A surface made of a helix, a neighboring strand and the loop between them poses a mixed chemical problem: a binder must cover nonpolar patches while satisfying backbone groups and charged side chains that would otherwise face water. Here that surface belonged to a putative pre-16S rRNA nuclease from Clostridia, and the binder was a nanobody (VHH). All structures and binding effects described were computed rather than measured.

Target sequence: MVAKKILGVDYGEARTGLAYSDALGLYAVGMGNVKGYNLEKAAEEIVKKAKEIGAELIVIGKPFNMNFTAGEKVEKVTELARIIGTLCDIPIDFYDERLTTVSAHQILQTSGVRAKNRKGVVDSLAAELILQGYMDRQKNITK

Starting nanobody: QVQLQESGGGLVQPGGSLRLSCAASGTILYRFSMGWYRQAPGKERELVASIASKGRAVYAESVEGRFTISRDNVKNTLYLQMNSLKPEDTAMYYCRDNIYDSWGQGTQVTVSS

A model of the two together, with the target as the first chain:
Amino acid sequence: MVAKKILGVDYGEARTGLAYSDALGLYAVGMGNVKGYNLEKAAEEIVKKAKEIGAELIVIGKPFNMNFTAGEKVEKVTELARIIGTLCDIPIDFYDERLTTVSAHQILQTSGVRAKNRKGVVDSLAAELILQGYMDRQKNITK
Amino acid sequence: QVQLQESGGGLVQPGGSLRLSCAASGTILYRFSMGWYRQAPGKERELVASIASKGRAVYAESVEGRFTISRDNVKNTLYLQMNSLKPEDTAMYYCRDNIYDSWGQGTQVTVSS
Repeated sequence: MVAKKILGVDYGEARTGLAYSDALGLYAVGMGNVKGYNLEKAAEEIVKKAKEIGAELIVIGKPFNMNFTAGEKVEKVTELARIIGTLCDIPIDFYDERLTTVSAHQILQTSGVRAKNRKGVVDSLAAELILQGYMDRQKNITK
Repeated sequence: QVQLQESGGGLVQPGGSLRLSCAASGTILYRFSMGWYRQAPGKERELVASIASKGRAVYAESVEGRFTISRDNVKNTLYLQMNSLKPEDTAMYYCRDNIYDSWGQGTQVTVSS
């Protein structure tokens, strides 16, 4: 099966940003966020959204420290992936968040989005950047 | 700790077949998604195929219909069956445990006339 329907995930403790690939598999589109107090609730919501869009692959942003050491967020992302794997049979891949060259905050600041509205949009845009970077790499667009 | 060892690469003519193996120790493969990746000279590593914990697989568009990912949970081994090989498939092939950021050493696949 060729993965054209991909769900992108930017895990956060209060909110998890989501994005999906468009019908042609060319562009990532932000789809808001889900709430979860713990990893199990976040995983349940992610799986719900993945099934809703018919996702064939889930791509999760993997946050690395600048010195490549594992942090608490990396450990939580790893456990999130394990829980998702118990709830569905959709393959999971990771994308190194350090490979994105533009932060969501920088894009929103240059686009004129008001500061009070940025938080919800930032979560979705971060997932969009992760998923777009992943899709571009898989097509060898950015060597 | 996770240890991964790839094997089965080699030199093959266009249209030929190879079967890659990835033996794993220190983890249980069926608990996580696993994948095969490749890197040609001057290019980034790309996902070739991934298999979910319960067995559903996805493939890169460039290999769809020619490659089959599978695993043997008893032997704790991941496989990649590669048919109808093309020169464009020439690369170093790796299996990876993305969750623990572990890579094998790679096995070279060279497809040349």

Numbering is sequential along each chain and follows no antibody scheme. Initially, the nanobody's CDR1 loop met target R82 and I92, CDR2 lay along the target segment from G85 to P91, and CDR3 reached target T78 and F94. Each candidate was made from the best design so far, called the parent.

## Candidate 1

The binder with I99Y was expected to bind less avidly than the parent. In CDR3, I99 had rested against T78 of the target helix, whereas the mutant could not be placed reliably. A larger aromatic side chain may have fitted poorly there.

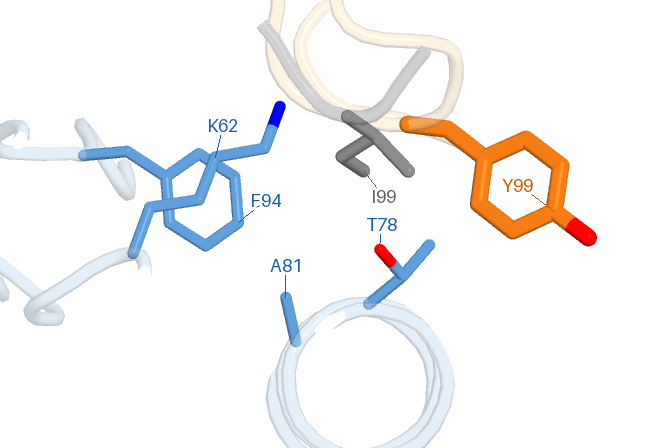
I99Y laid onto the parent's pose near target T78, A81 and F94, with the old side chain gray, the new one orange and target residues blue. Throughout, dashed lines are the polar contacts of just the one model drawn; a bond that most other predictions lack is treated as absent in the text.

## Candidate 2

For D101V, the prediction was looser binding. CDR3 residue D101 had only grazed target K62, and the mutant had no dependable pose. Valine possibly removed a useful attraction between acid and lysine.

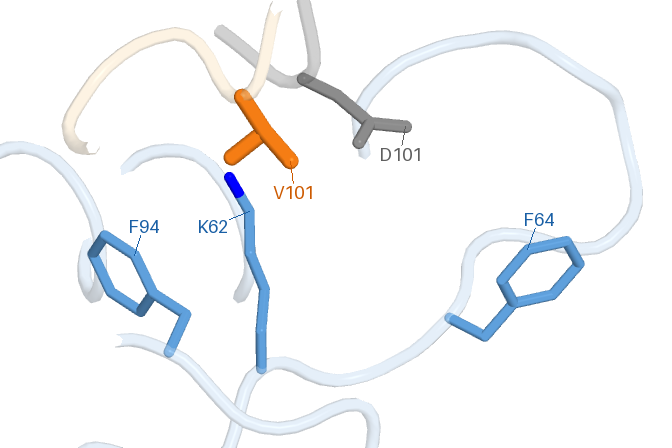
D101V beside target K62, F64 and F94.

## Candidate 3

The computed effect of A52G/N98T on binding was detrimental. Binder A52 had lain against target D89 and P91, and binder N98 against target F94. The mutant's placement was uncertain, and the pairing left neither mutation individually to blame.

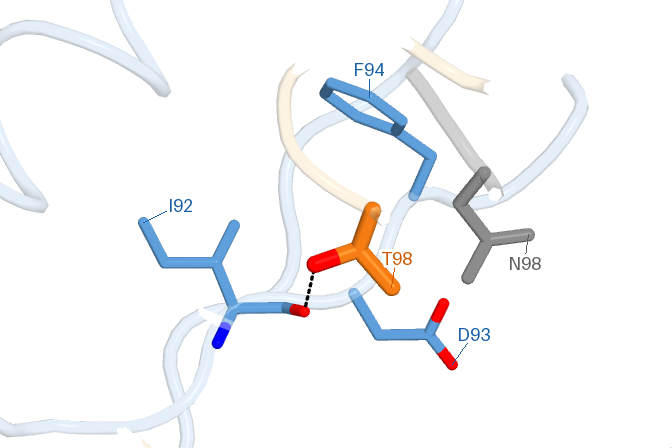
N98T beside target I92, D93 and F94.

## Candidate 4

The K54S mutation brought a predicted impairment of binding. In CDR2, K54 had hydrogen-bonded to the backbone of target T86 and engaged target D89 through packing and a main-chain hydrogen bond. No reliable pose emerged for the mutant, whose serine was perhaps too short to reach T86.

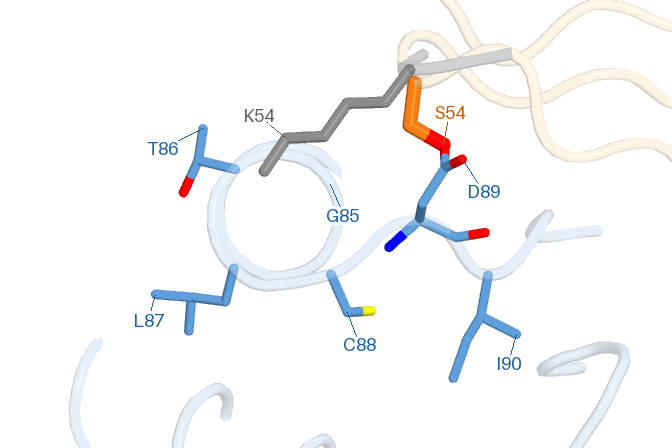
K54S laid onto the parent's pose beside target G85 through I90.

## Candidate 5

With A52G/S53T, the binder was expected to bind about as avidly as the parent, which was retained. Binder G52 kept little of alanine's contact with target D89 and P91. Binder T53 preserved serine's hydrogen bond to the target G85 backbone, adding packing there and a main-chain bond to target D89. Losses and gains may have balanced.

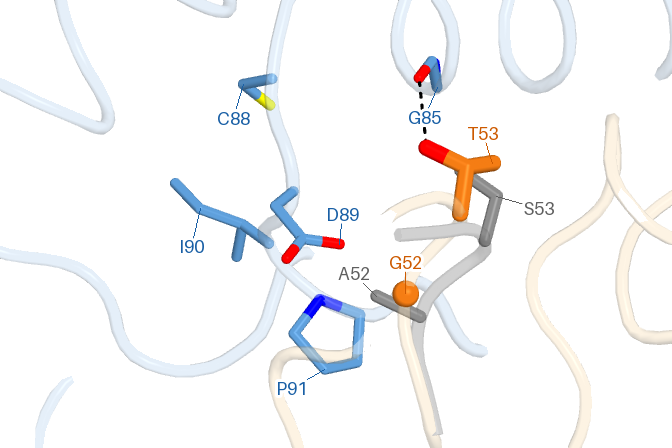
A52G/S53T beside target G85, D89 and P91.

## Candidate 6

For F32P/S33G, tighter binding was predicted, and this candidate became the parent. In CDR1, F32 had leaned on target R82; P32 instead lay against target G85 and I92, with a backbone-to-backbone hydrogen bond to the latter. Binder G33 gave up serine's hydrogen bond and most of its contact with target I92. The loop may have settled closer to the strand, although neither mutation could be credited alone.

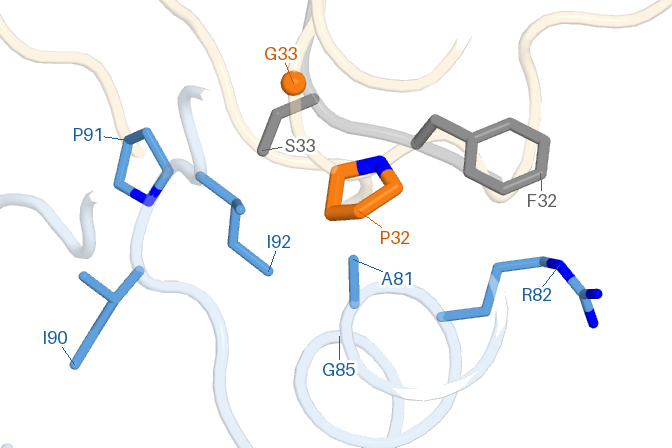
F32P/S33G beside target R82, G85 and I92.

## Candidate 7

The modelled effect of G33T on binding was favorable, and the mutation was carried forward. Where glycine had scarcely reached target I92, threonine hydrogen-bonded to its backbone and nestled against target P91. A compact side chain offering both a hydroxyl and a methyl apparently outweighed the loss of contacts between binder P32 and target I92, and between binder I99 and target F94.

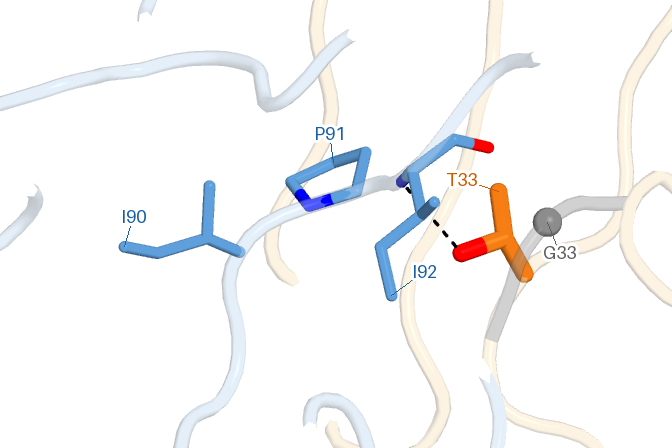
G33T beside target I90, P91 and I92.

## Candidate 8

The binder was changed by T33F, and a large predicted impairment followed. Phenylalanine touched target I92 but lost threonine's hydrogen bond to that backbone and its contact with target P91. Contacts near the target's N-terminus also shifted. A bulky ring with no hydroxyl seemed ill suited to this strand.

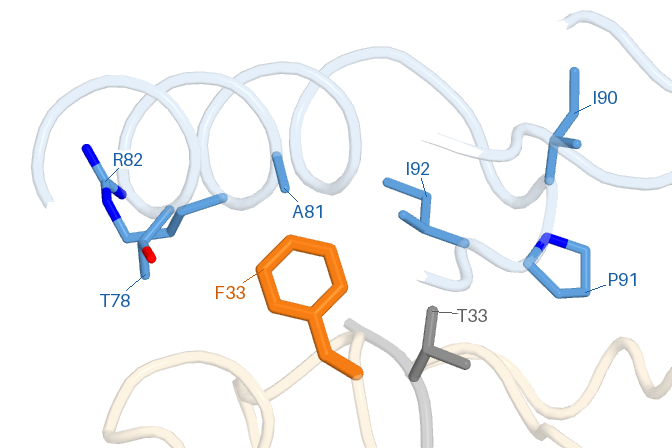
T33F near target A81, R82, P91 and I92.

## Candidate 9

The binder with R31I was expected to bind more avidly than the parent, and replaced it. Neither residue at this CDR1 position held a steady target contact, but neighboring Y30 gained packing against target R82 and T86 and a hydrogen bond to the target G85 backbone. The benefit was presumably indirect. Reduced repulsion was one possibility, since binder R31 had been near target R82 in the starting design.

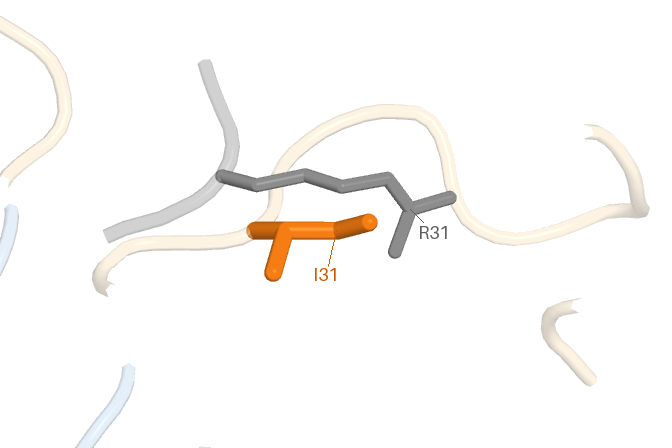
R31I, with no target residue close enough to be drawn.

## Candidate 10

For T33Y/I99W, the prediction was much looser binding. Binder T33 had engaged target P91 and I92, while binder I99 had sat against target A81 and I92. The mutant gave no trustworthy pose. Two large rings may have crowded the space between helix and strand, but their effects were not separated.

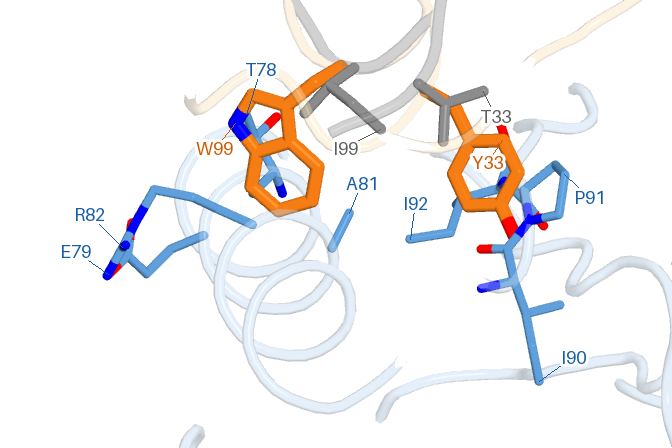
T33Y/I99W laid onto the parent's pose near target T78, A81, P91 and I92.

## Candidate 11

The computed effect of L29S on binding was about neutral, and the parent stood. Neither leucine nor serine at this CDR1 position touched the target consistently. Binder Y30 lost its helix contacts while binder E61 gained a backbone hydrogen bond with target M1, suggesting that the Y30 contacts were dispensable or compensated.

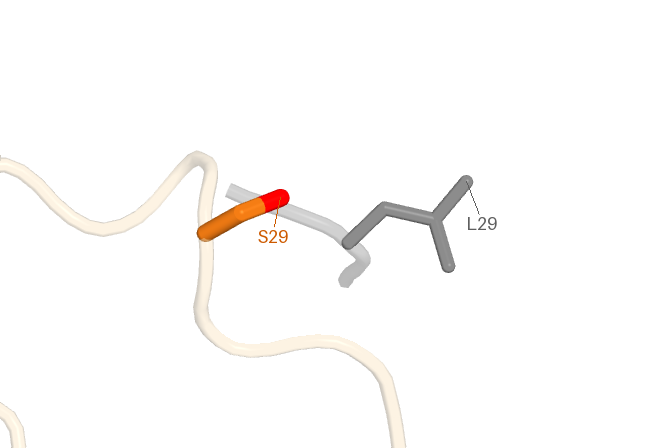
L29S, with the parent laid onto the new pose and no target residue close enough to be drawn.

## Candidate 12

Introducing A52L/R56L led to a severe predicted impairment of binding. Both CDR2 residues had contacted target D89, with A52 also touching target P91 and R56 contributing a main-chain hydrogen bond. The mutant could not be positioned with confidence. Crowding at position 52 or loss of positive charge near the aspartate could have been responsible.

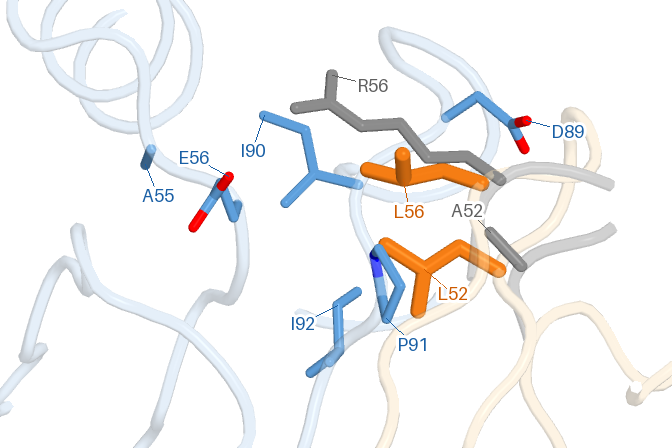
A52L/R56L laid onto the parent's pose near target E56, D89 and P91.

## Candidate 13

With P32F, the binder was expected to bind far less avidly than the parent. Proline had rested on target R82 and G85, and restoring phenylalanine left no dependable pose. Because the starting design had accommodated phenylalanine, the remodelled CDR1 may have come to rely on proline's compact, constrained shape.

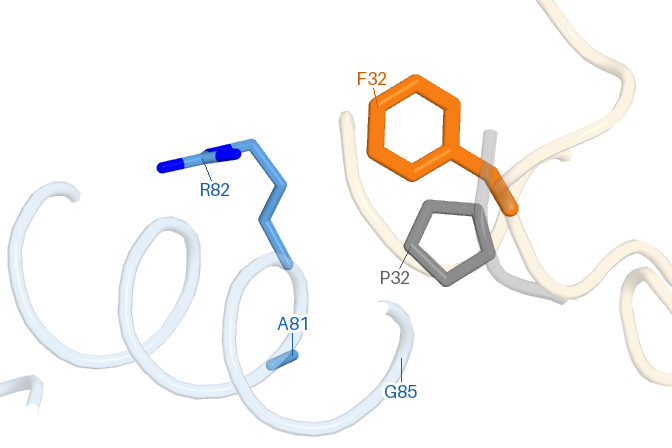
P32F beside target A81, R82 and G85.

## Candidate 14

For P32R, much looser binding was predicted. Arginine lost proline's contacts with target R82 and G85 and found no steady partner, while binder Y30 also left the helix. New contacts, including binder I99 with target R82, did not compensate. Loss of the proline ring, perhaps compounded by repulsion from target R82, was a plausible cause.

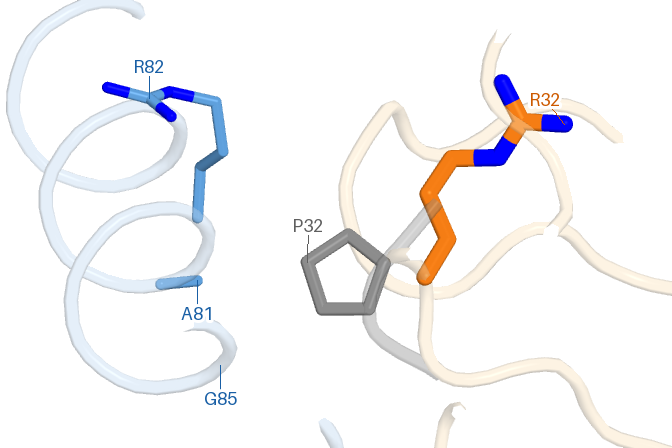
P32R beside target A81, R82 and G85.

## Candidate 15

The modelled effect of S53T/Y59P on binding was roughly neutral, and neither CDR2 mutation was kept. Binder T53 retained serine's main-chain hydrogen bond to target D89. Binder Y59 had only brushed target M1 and V2, whereas P59 formed a backbone hydrogen bond to target K4. That lysine also gained a salt bridge with binder E64, but the helix contacts of binder Y30 disappeared.

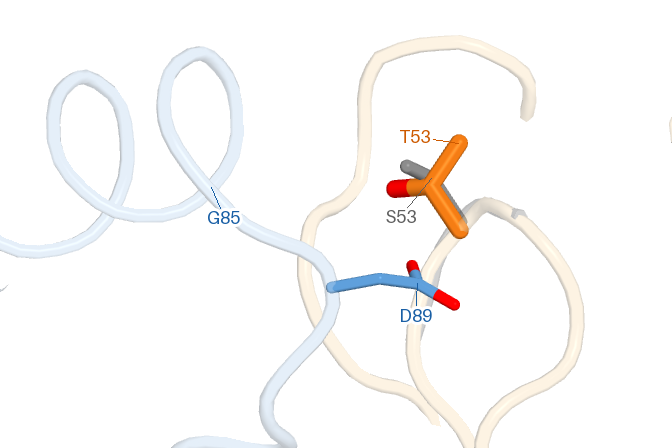
S53T beside target G85 and D89.

## Candidate 16

The binder was changed by S53E/G55D, and the predicted consequence was a large impairment. Both original residues had hydrogen-bonded to target D89 through their backbones, and the mutant's pose was unresolved. Two new carboxylates beside an aspartate were probably repulsive, and replacing glycine may also have strained the CDR2 turn.

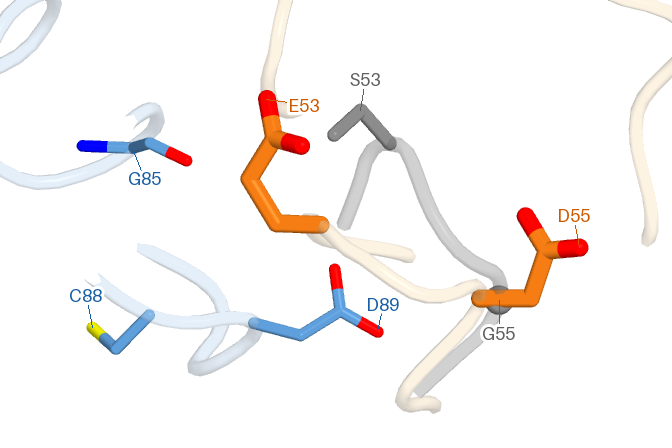
S53E/G55D laid onto the parent's pose beside target G85, C88 and D89.

## Candidate 17

The binder with A57Y was expected to bind about as avidly as the parent, which was retained. Alanine and tyrosine alike only skimmed target P91, suggesting that this CDR2 side chain contributed little. Binder Y30 again lost its helix contacts without evident cost.

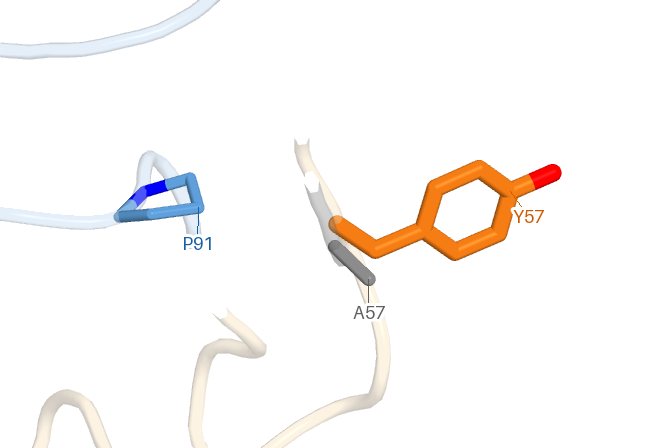
A57Y beside target P91.

## Best design and target preferences

The best design was candidate 9, carrying R31I/F32P/S33T relative to the start. It was predicted to bind far better than the starting nanobody, with moderate confidence in the modelled interface.

Final sequence: QVQLQESGGGLVQPGGSLRLSCAASGTILYIPTMGWYRQAPGKERELVASIASKGRAVYAESVEGRFTISRDNVKNTLYLQMNSLKPEDTAMYYCRDNIYDSWGQGTQVTVSS

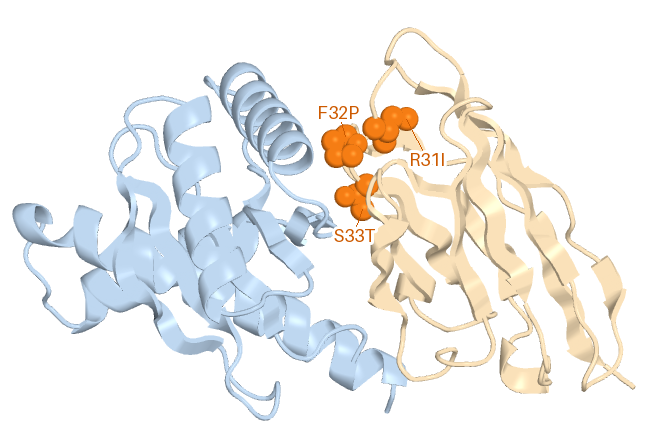
The final complex, with the target pale blue, the binder pale orange and the R31I/F32P/S33T side chains as orange spheres.

In CDR1, the predictions favored proline at position 32 against target R82 and G85, and threonine at 33 to cover target P91 and hydrogen-bond to the target I92 backbone. They also preferred isoleucine to arginine at 31. In CDR2, they favored a small residue at 52, lysine at 54, and a turn from 53 to 56 whose backbone held target D89. In CDR3, they favored aliphatic I99 against target A81 and I92, and acidic D101 opposite target K62. Salt bridges from binder R96 and E44 to target D93 and R137, respectively, were present but untested.

The tested mutations at binder positions 29, 57 and 59 were tolerated, as was threonine at 53. The predictions argued against aromatic bulk at 32, 33 or 99, arginine at 32, paired leucines at 52 and 56, and added acids in the turn facing target D89.